Student: How does an antibody hold a site where greasy tryptophan and leucine side chains share a helix with positively charged arginines? The target is a DUF3263 domain-containing protein from Williamsia, and the binder is an antibody Fv.

Target sequence: MFAMSLKPQQQQMVEFESHWYQFGGGPSDQIRERFGMPVRDFFAELNNIVDEEPPSSLNPHDVERMRGVIRRRLWLAS

Starting design: VH: QVQLVQSGAEVKKPGASVKVSCKAFGYIFTDYIMHWVRQAPGQGLEWVGWIYPQDGQTRYAQKFQGRVTMTRDTSISTAYMELSRLRSDDTAVYYCARFDLTELTGMDSWGQGTMVTVSS VL: DIQMTQSPSSVSASVGDRVTIACQASQYIKYALNWYQQRPGKAPQLLIYKASTLESGVPSRFSGSGSGTDFTLTINSLQPEDFATYYCQQDYTSRLTFGGGTKLEIK

Here is the predicted structure of the unmutated complex.
């Protein structure tokens, strides 16, 4: 049996942003409070996760929209 | 039809400040990053920084940190770049250029440029 | 910061020639590479973004290729109006940098 490679926190990050991408991405203070990490680190890790394992709960169009928001937020934080 | 119109040429003495404006037409000003890029006579393009008009966030090239301030007035779709403590090697044409943050499609519209001359 | 190195710094060519211009990044930038043309006395104009996508209205004789650190701009069948300086620029990070430019002179 092949387990998906996501850790529990990584799964929670994906679920969080799956809600928020349509609003421009998760609020910076909520990211810091809930995940205990800088915004840059959050979106950098999320970018890698989604590139390799797109959320199966979203259709391909919505996955691309989510990727766009993640890239924008990562870019702004870099 | 996208257009960026910059303020006119400036002549300044060393130690002074200059503020260049860039008025945007034909698009939603707050949706795009505005970059400032300069070019000294006979030289290449040099990135100075950007402002995101939506929230006023800025990023500056390290060599300008502490001397440049970028602002905007969203009510008139205008971005500003102010450079202080001018010196002769700040003599350049200063361009504004918009940048599509959503698609990352480069600087797709440029202002006409503003010549800033710094001489004693 | 990410340094961009262009080569050659200048090139002379004849109408109809194929010209290539190289751009090398000091670190991996995926395909976050744009090309600009600047004609004498004019503001720069976007030619290509994301390494290989032509901006609207750019003639098909222009093409871009590459990814990672090594990128190329190619002009097929050089025309007199292509006399200009060409710049690469990375936007992989929000601290943008330009290459030093390549001046293309028509013989």
């Amino acid at each position: 049996m092949f387990a998906m490679s996501l850790k529990p926190q990584q799964q929670q990050m994906v679920e969080f942003e799956s809600h928020w991408y349509q609003f421009g991405g998760g609020p910076s203070d909520q990211i810091r409070e809930r995940f205990g990490m800088p915004v840059r680190d959050f979106f950098a890790e999320l970018n890698n996760i989604v590139d390799e394992e797109p959320p199966s709960s979203l259709n391909p169009h919505d996955v691309e929209r989510m990727r766009g928001v993640i890239r924008r937020r990562l870019w702004l934080a870099s | 039809q996208v257009q960026l119109v910059q303020s006119g040429a400036e002549v300044k003495k060393p130690g002074a400040s200059v503020k260049v404006s860039c008025k945007a037409f034909g698009y939603i000003f707050t949706d795009y990053i505005m970059h400032w890029v300069r070019q000294a006579p006979g030289q290449g393009l040099e990135w100075v920084g950007w402002i995101y008009p939506q929230d006023g966030q800025t990023r500056y090239a390290q060599k300008f940190q502490g001397r440049v301030t970028m602002t905007r007035d969203t009510s008139i779709s205008t971005a500003y770049m102010e450079l202080s403590r001018l010196r002769s090697d700040d003599t350049a044409v200063y361009y504004c250029a918009r940048f599509d943050l959503t698609e990352l499609t480069g600087m797709d519209s440029w202002g006409q440029g503003t010549m800033v001359t710094v001489s004693s | 910061d990410i340094q961009m190195t262009q080569s050659p710094s200048s090139v002379s060519a004849s109408v109809g020639d194929r010209v290539t211009i190289a751009c090398q990044a000091s670190q991996y930038i995926k395909y976050a590479l744009n090309w600009y043309q600047q004609r004498p006395g004019k503001a720069p104009q976007l030619l290509i973004y994301k390494a290989s996508t032509l901006e609207s209205g750019v003639p098909s004789r222009f093409s871009g290729s590459g990814s990672g650190t090594d990128f190329t701009l190619t002009i097929n069948s050089l025309q007199p109006e292509d006399f200009a300086t060409y710049y690469c620029q990375q936007d992989y990070t929000s601290r943008l940098t330009f290459g030093g430019g390549t001046k293309l002179e028509i013989k």

Tutor: It has to cover the greasy groups while leaving the charges access to water or a partner. The structures and outcomes here are a model's predictions, plausible but unverified by measurement. Numbering runs sequentially along each chain. Binder residues are marked heavy or light, and all others are the target's. Initially, heavy Ile33, Trp50, Phe99 and Leu104 surround target Trp75, together with light Ser94 and Leu96.

Student: Heavy His35 grazes target Trp75, heavy Gln57 hydrogen-bonds to the backbone of target Leu76, and heavy Leu104 rests on Trp75. Could heavy His35Trp + Gln57Trp + Leu104Val cost the binder some of its grip?

Tutor: Yes, the predicted grip loosens greatly, so the starting design remains the current lead. No reliable bound arrangement emerges. Two new tryptophans may crowd the site, but no single edit can be blamed.

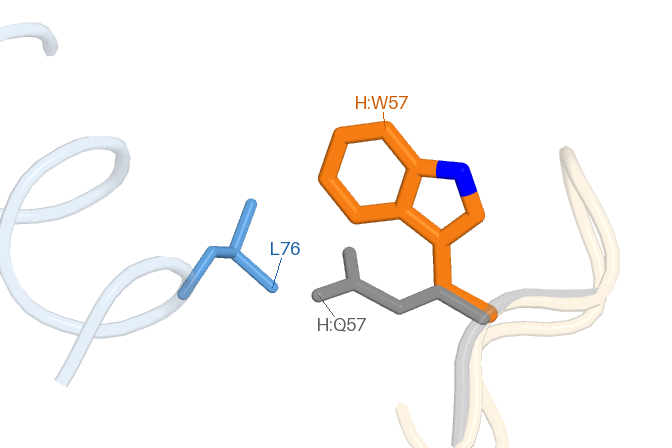
Heavy Gln57Trp near target Leu76, overlaid on the earlier pose, with the old side chain gray, the new one orange and the target blue. Each close-up shows one of several predicted models, with close polar atoms joined by dashes; some don't hold up in repeat predictions, and the text doesn't count them.

Student: Heavy Leu101, in CDR-H3, lies against target Arg72. Is the heavy Leu101Val variant predicted to bind more strongly?

Tutor: Yes, it appears to, and it becomes the current lead. Valine keeps the contact with target Arg72 and adds Trp75 and Leu76. The shorter side chain probably fits closer to the helix.

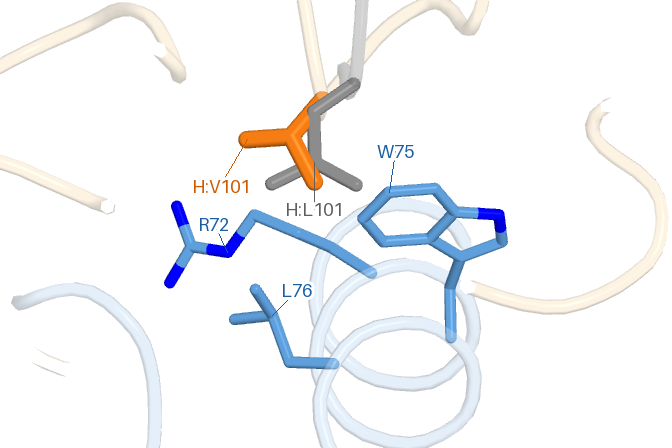
Heavy Leu101Val with target Arg72, Trp75 and Leu76.

Student: Besides those valine contacts, heavy Arg59 hydrogen-bonds to the target backbone at Leu76 and Ser78, and light Leu96 touches Trp75. Assess whether heavy Arg59His + heavy Val101Tyr + light Leu96Ile damages binding.

Tutor: It does; predicted binding suffers badly, and the edits are dropped. The binder's placement is too uncertain to read contacts from. Tyrosine may be too bulky, or histidine too short to reach the backbone.

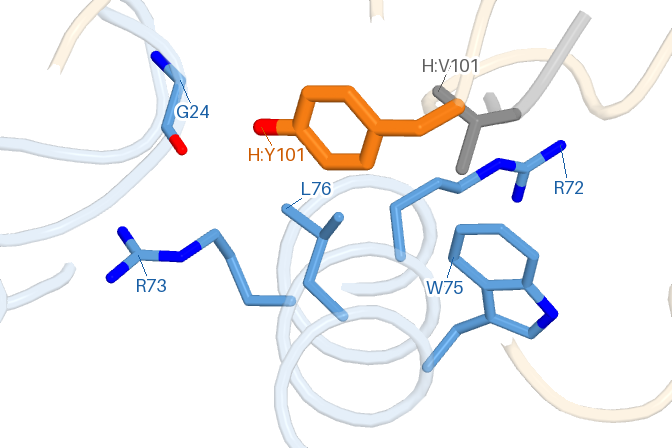
Heavy Val101Tyr with target Gly24, Arg72, Arg73, Trp75 and Leu76.

Student: Does heavy Leu104Trp, replacing a CDR-H3 contact with target Trp75, improve binding?

Tutor: Yes, in the prediction, and it joins the current lead. The tryptophan spreads across target Arg71, Arg72 and Trp75 and hydrogen-bonds to the Gly68 backbone, although heavy Val101 leaves Trp75 and Leu76. A broad ring plausibly suits the long, flat-tipped arginines.

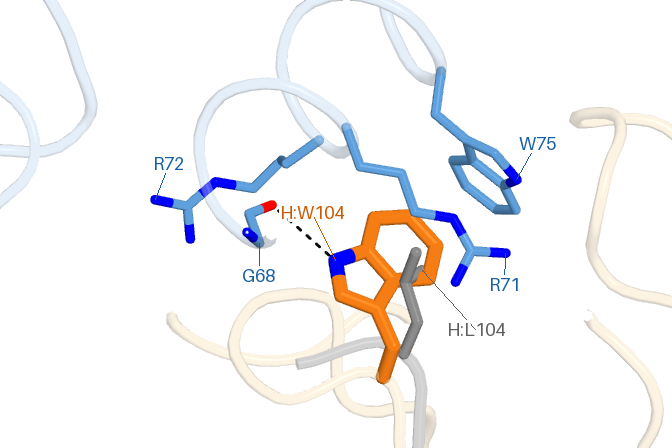
Heavy Leu104Trp with target Gly68, Arg71, Arg72 and Trp75, the old binder overlaid on the new pose.

Student: Heavy Ile33 touches target Trp75, while heavy Asp31 and Asp100 have no lasting target contact. Could heavy Asp31Gly + Ile33Val + Asp100Pro weaken the grip?

Tutor: No, the modelled grip tightens, and all three are carried forward. The binder shifts: the valine meets target Leu76, the glycine skims Phe23 and the proline skims Arg72. Heavy Tyr52 now reaches target Arg73, and heavy Gln54 reaches Pro27 and Ser28. This reseating may explain the gain, though the edits' shares are unknown.

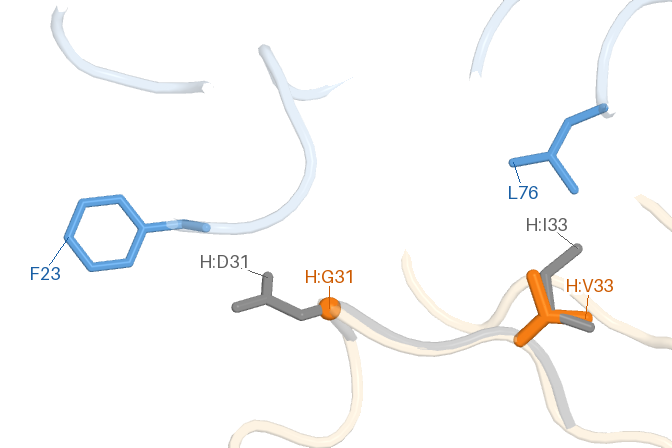
Heavy Ile33Val + Asp31Gly with target Phe23 and Leu76, the old binder overlaid on the new pose.

Student: Heavy Gln54, in CDR-H2, now leans on target Pro27 and hydrogen-bonds to the backbone and side chain of Ser28. Is heavy Gln54Leu predicted to bind more strongly?

Tutor: No, it appears to bind far more weakly, so glutamine stays. Leucine only brushes target Pro27 and Arg73. Its side chain cannot form hydrogen bonds, which this target loop seems to need.

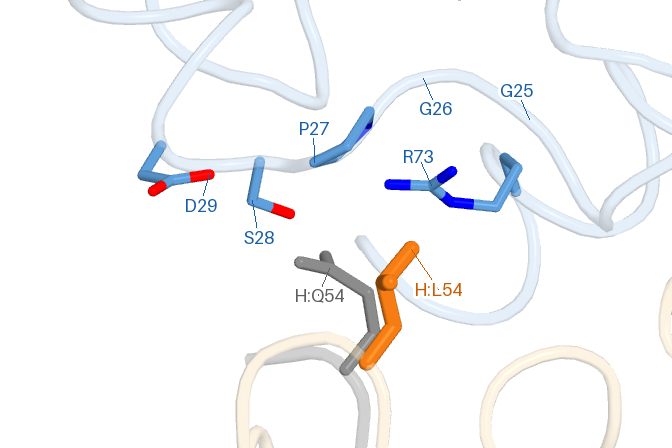
Heavy Gln54Leu with target Pro27, Ser28, Asp29 and Arg73.

Student: Neighbouring heavy Asp55 sits against target Ser28 and hydrogen-bonds to it. Assess whether heavy Asp55Asn damages binding.

Tutor: It does; computed binding suffers severely, and aspartate is kept. Asparagine still bonds to the serine, but heavy Arg59 and Trp104 lose their bonds to the target backbone at Leu76 and Gly68. The two side chains are similar in shape, so the negative charge probably matters.

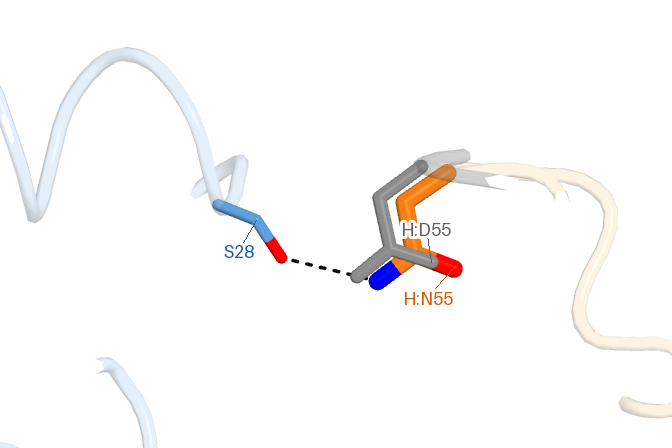
Heavy Asp55Asn with target Ser28.

Student: Back at the glutamine touching target Pro27 and Ser28, does heavy Gln54Glu improve binding?

Tutor: No, it is predicted to be roughly neutral, and the current lead stands. Glutamate preserves the bonds to target Ser28 and forms a salt bridge with Arg73, but lies near the negative Asp29. Attraction and repulsion may cancel.

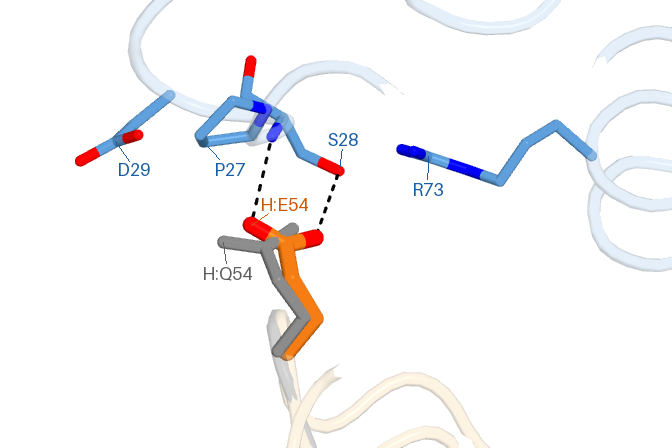
Heavy Gln54Glu with target Pro27, Ser28, Asp29 and Arg73.

Student: While that glutamine holds the loop, heavy Trp104 covers target Gly68, Arg71, Arg72 and Trp75, and light Tyr31 has no consistent target partner. Could heavy Gln54Asn + heavy Trp104Leu + light Tyr31Asp cost some grip?

Tutor: Yes, the predicted grip loosens, and none is kept. Asparagine retains only the bond to the target's Ser28 backbone, leucine covers only Gly68 and Arg72, and aspartate finds no partner. Reduced coverage is a likely cause, though the edits cannot be separated.

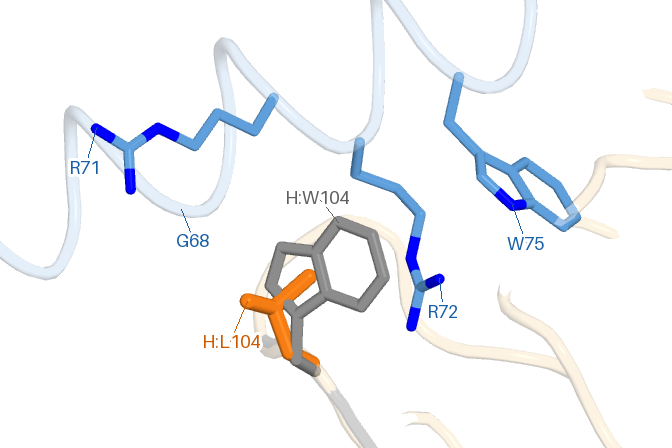
Heavy Trp104Leu with target Gly68, Arg71, Arg72 and Trp75.

Student: Heavy Pro100 hardly reaches target Arg72. Is heavy Pro100Gln predicted to bind more strongly?

Tutor: No, it appears weaker, so proline stays. Glutamine makes no stable contact, and the binder shifts, parting heavy Val33, Tyr52 and Gln54 from target Leu76, Arg73 and Pro27, respectively. Proline's rigidity may hold CDR-H3 in a useful shape.

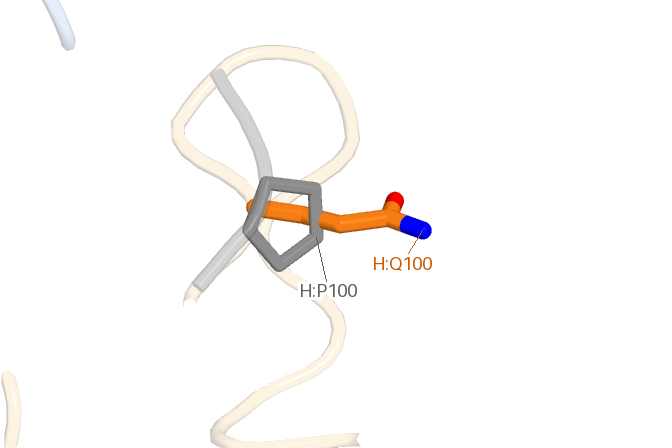
Heavy Pro100Gln, the old binder overlaid on the new pose, with no target residue near enough to draw.

Student: Heavy Ile28 touches target Phe23, heavy Phe99 meets Arg72 and Trp75, and heavy Trp104 still spans the helix. Assess whether heavy Ile28Leu + Phe99Met + Trp104Asp damages binding.

Tutor: It doesn't; predicted binding improves, making this the current lead. Leucine and methionine keep their predecessors' partners, while aspartate trades the ring's contacts for salt bridges with target Arg71 and Arg72. This variant alone cannot show which edit helps.

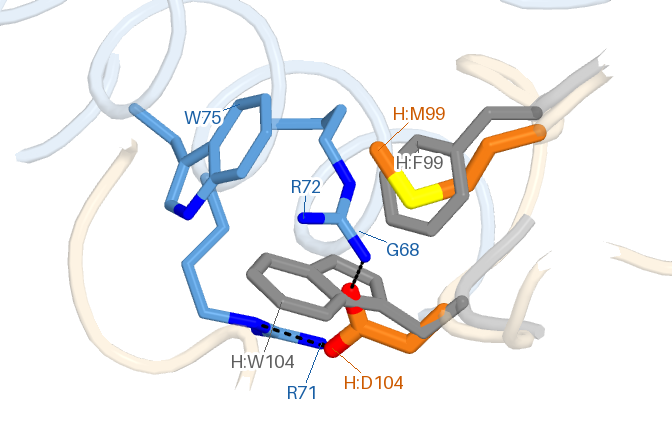
Heavy Trp104Asp + Phe99Met with target Gly68, Arg71, Arg72 and Trp75.

Student: Does heavy Asp104Trp, at the position now paired with those arginines, improve binding?

Tutor: Yes, by prediction, and tryptophan returns to the current lead. It now merely grazes target Arg72, so its own contacts don't explain the gain. The benefit may be indirect: heavy Tyr52 gains hydrogen bonds to target Gly24 and Arg73, and the heavy Thr102 backbone bonds to Arg72. The previous gain therefore probably comes from heavy Ile28Leu, Phe99Met or both.

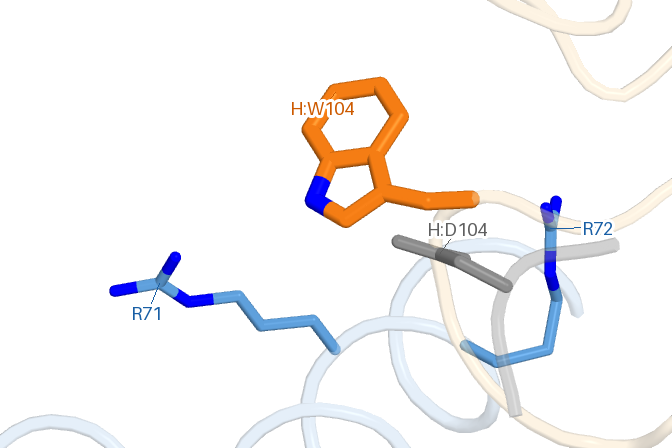
Heavy Asp104Trp with target Arg71 and Arg72.

Student: Heavy Gly31 skims target Phe23 and Gly24, heavy Asp55 bonds to Ser28, and light Tyr92 brushes Trp75. Could heavy Gly31Arg + heavy Asp55Glu + light Tyr92Arg loosen the grip?

Tutor: Yes, the modelled grip loosens sharply, and the variant is set aside. Heavy Arg31 engages target Phe23, heavy Glu55 still bonds to Ser28, and light Arg92 stays marginal, but heavy Tyr52 loses its new hydrogen bonds. Added positive charge near an arginine-rich site, or the longer acid, may be responsible.

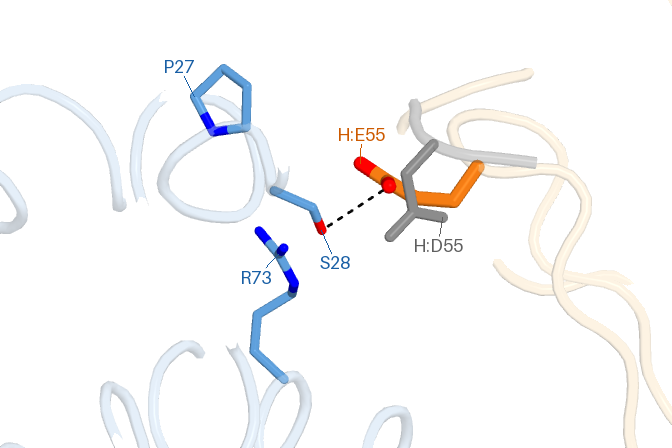
Heavy Asp55Glu with target Pro27, Ser28 and Arg73.

Student: Heavy Val33, in CDR-H1, rests on target Leu76. Is heavy Val33Ile predicted to bind more strongly?

Tutor: No, it appears comparable, and valine stays. Isoleucine adds contact with target Arg72 while heavy Met99 loses it, perhaps an even trade.

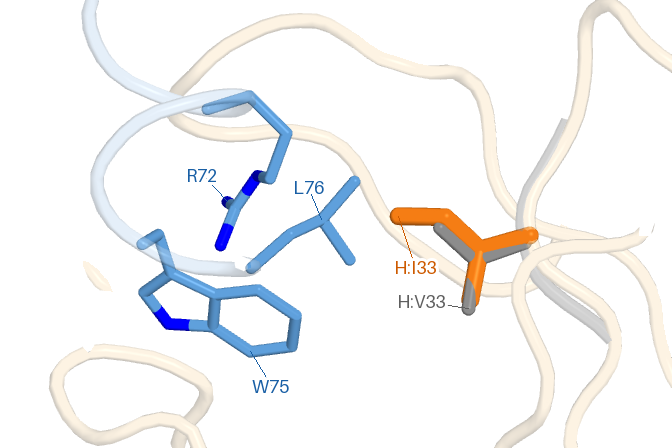
Heavy Val33Ile with target Arg72, Trp75 and Leu76.

Student: Light Ser94, in CDR-L3, flanks target Trp75. Assess whether light Ser94Met damages binding.

Tutor: It does; expected binding suffers, so serine remains. Methionine touches target Trp75 and Ser78, but heavy Met99 comes away from Arg72 and Trp75, and heavy Arg59 loses its bond to Leu76. The larger side chain may push its neighbours off the helix.

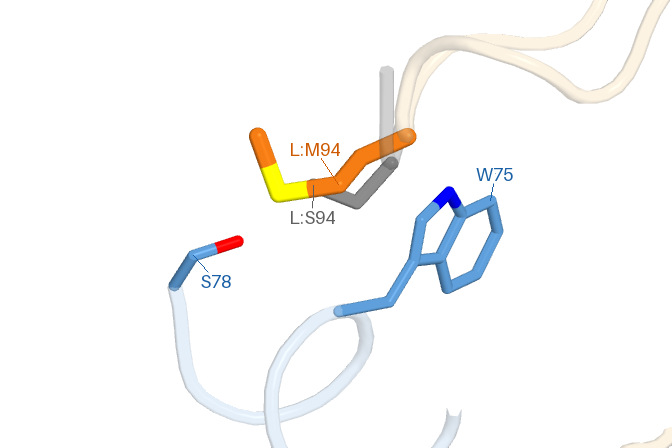
Light Ser94Met with target Trp75 and Ser78.

Student: Light Leu96 also borders target Trp75. Does light Leu96Arg improve binding?

Tutor: No, it makes predicted binding much worse, and leucine stays. Arginine still touches target Trp75 but brings positive charge close to Arg72, and heavy Tyr52, Thr102 and Glu103 lose hydrogen bonds. Repulsion is the likely cause.

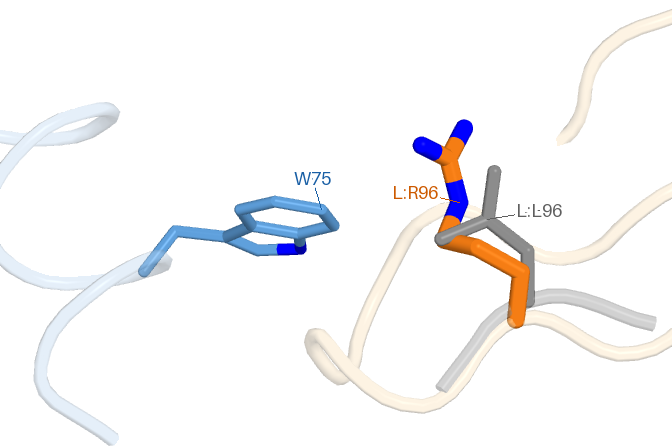
Light Leu96Arg with target Trp75.

Student: Heavy Val101 now nestles among target Gly24, Arg72 and Arg73. Could heavy Val101Glu cost some grip?

Tutor: Yes, the computed grip loosens, and valine is retained. Glutamate instead touches target Val69 and forms a salt bridge with Arg65, while light Asp91 loses its bridge to Arg72. The new pairing apparently cannot repay the loss of valine's snug fit.

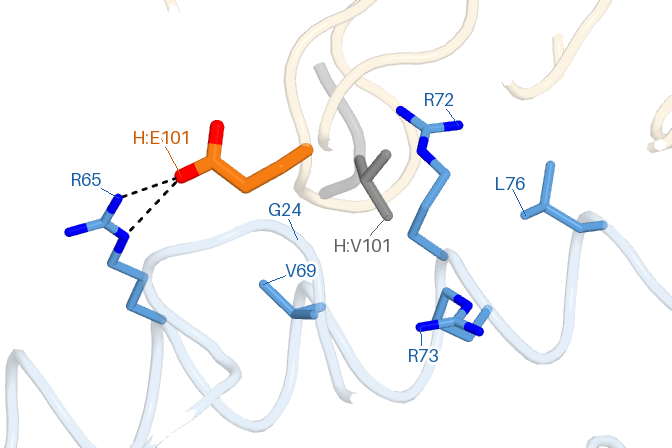
Heavy Val101Glu with target Gly24, Arg65, Val69, Arg72 and Arg73.

Student: Heavy Thr105 makes glancing contact with target Arg72. Is heavy Thr105Tyr predicted to bind more strongly?

Tutor: No, it appears comparable, and threonine stays. Tyrosine's contact is just as faint, suggesting a position at the edge of the interface.

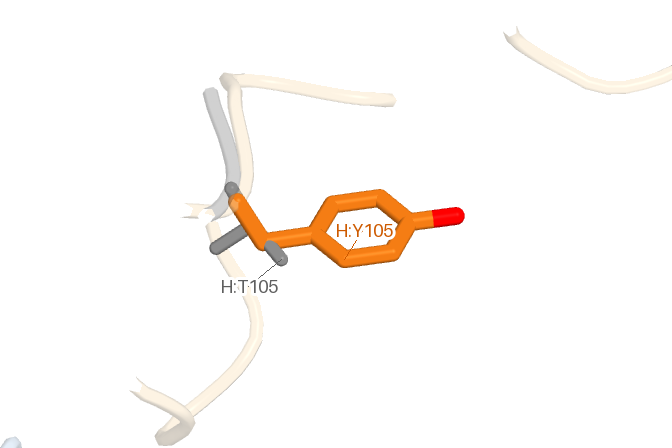
Heavy Thr105Tyr, with no target residue near enough to draw.

Student: Which design ranks best overall?

Tutor: The one carrying heavy Ile28Leu + Asp31Gly + Ile33Val + Phe99Met + Asp100Pro + Leu101Val + Leu104Trp. It is predicted to bind far better than the start, with a confidently modelled interface.

Final design: VH: QVQLVQSGAEVKKPGASVKVSCKAFGYLFTGYVMHWVRQAPGQGLEWVGWIYPQDGQTRYAQKFQGRVTMTRDTSISTAYMELSRLRSDDTAVYYCARMPVTEWTGMDSWGQGTMVTVSS VL: DIQMTQSPSSVSASVGDRVTIACQASQYIKYALNWYQQRPGKAPQLLIYKASTLESGVPSRFSGSGSGTDFTLTINSLQPEDFATYYCQQDYTSRLTFGGGTKLEIK

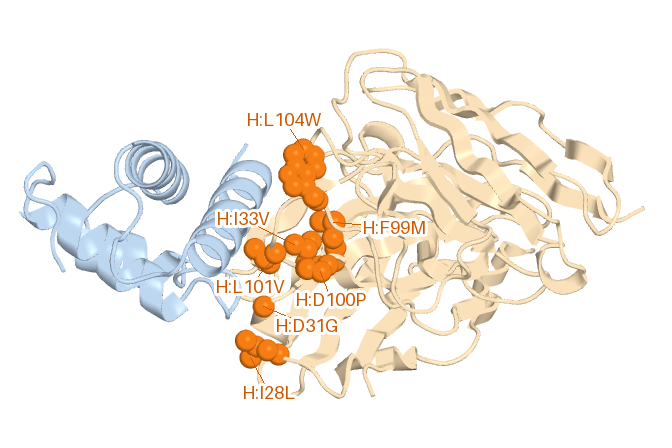
The whole final complex, with the target pale blue, the binder pale orange and side chains that differ from the start as orange spheres.

Student: What does this target want from a binder?

Tutor: The predictions favor a largely nonpolar cradle for target Trp75 and Leu76, built from heavy Val33, Trp50 and Met99 and light Leu96, with a small residue at light 94. Heavy Gln57 and Arg59 hydrogen-bond to the adjoining target backbone, and heavy Leu28 covers target Phe23. In CDR-H3, they favor rigid proline at heavy 100, compact valine at 101 and broad tryptophan at 104.

On the polar side, they favor glutamine or glutamate at heavy 54 and aspartate at heavy 55 facing target Ser28. Target Arg71 and Arg72 pair with the acids heavy Glu103 and light Asp91, and Arg73 with heavy Tyr52. The predictions argue against a greasy residue at heavy 54, losing the charge at heavy 55, bulk at light 94 and positive charge at light 96. They also caution against adding an acid just to gain a salt bridge: at heavy 101 and 104, valine and tryptophan rank higher.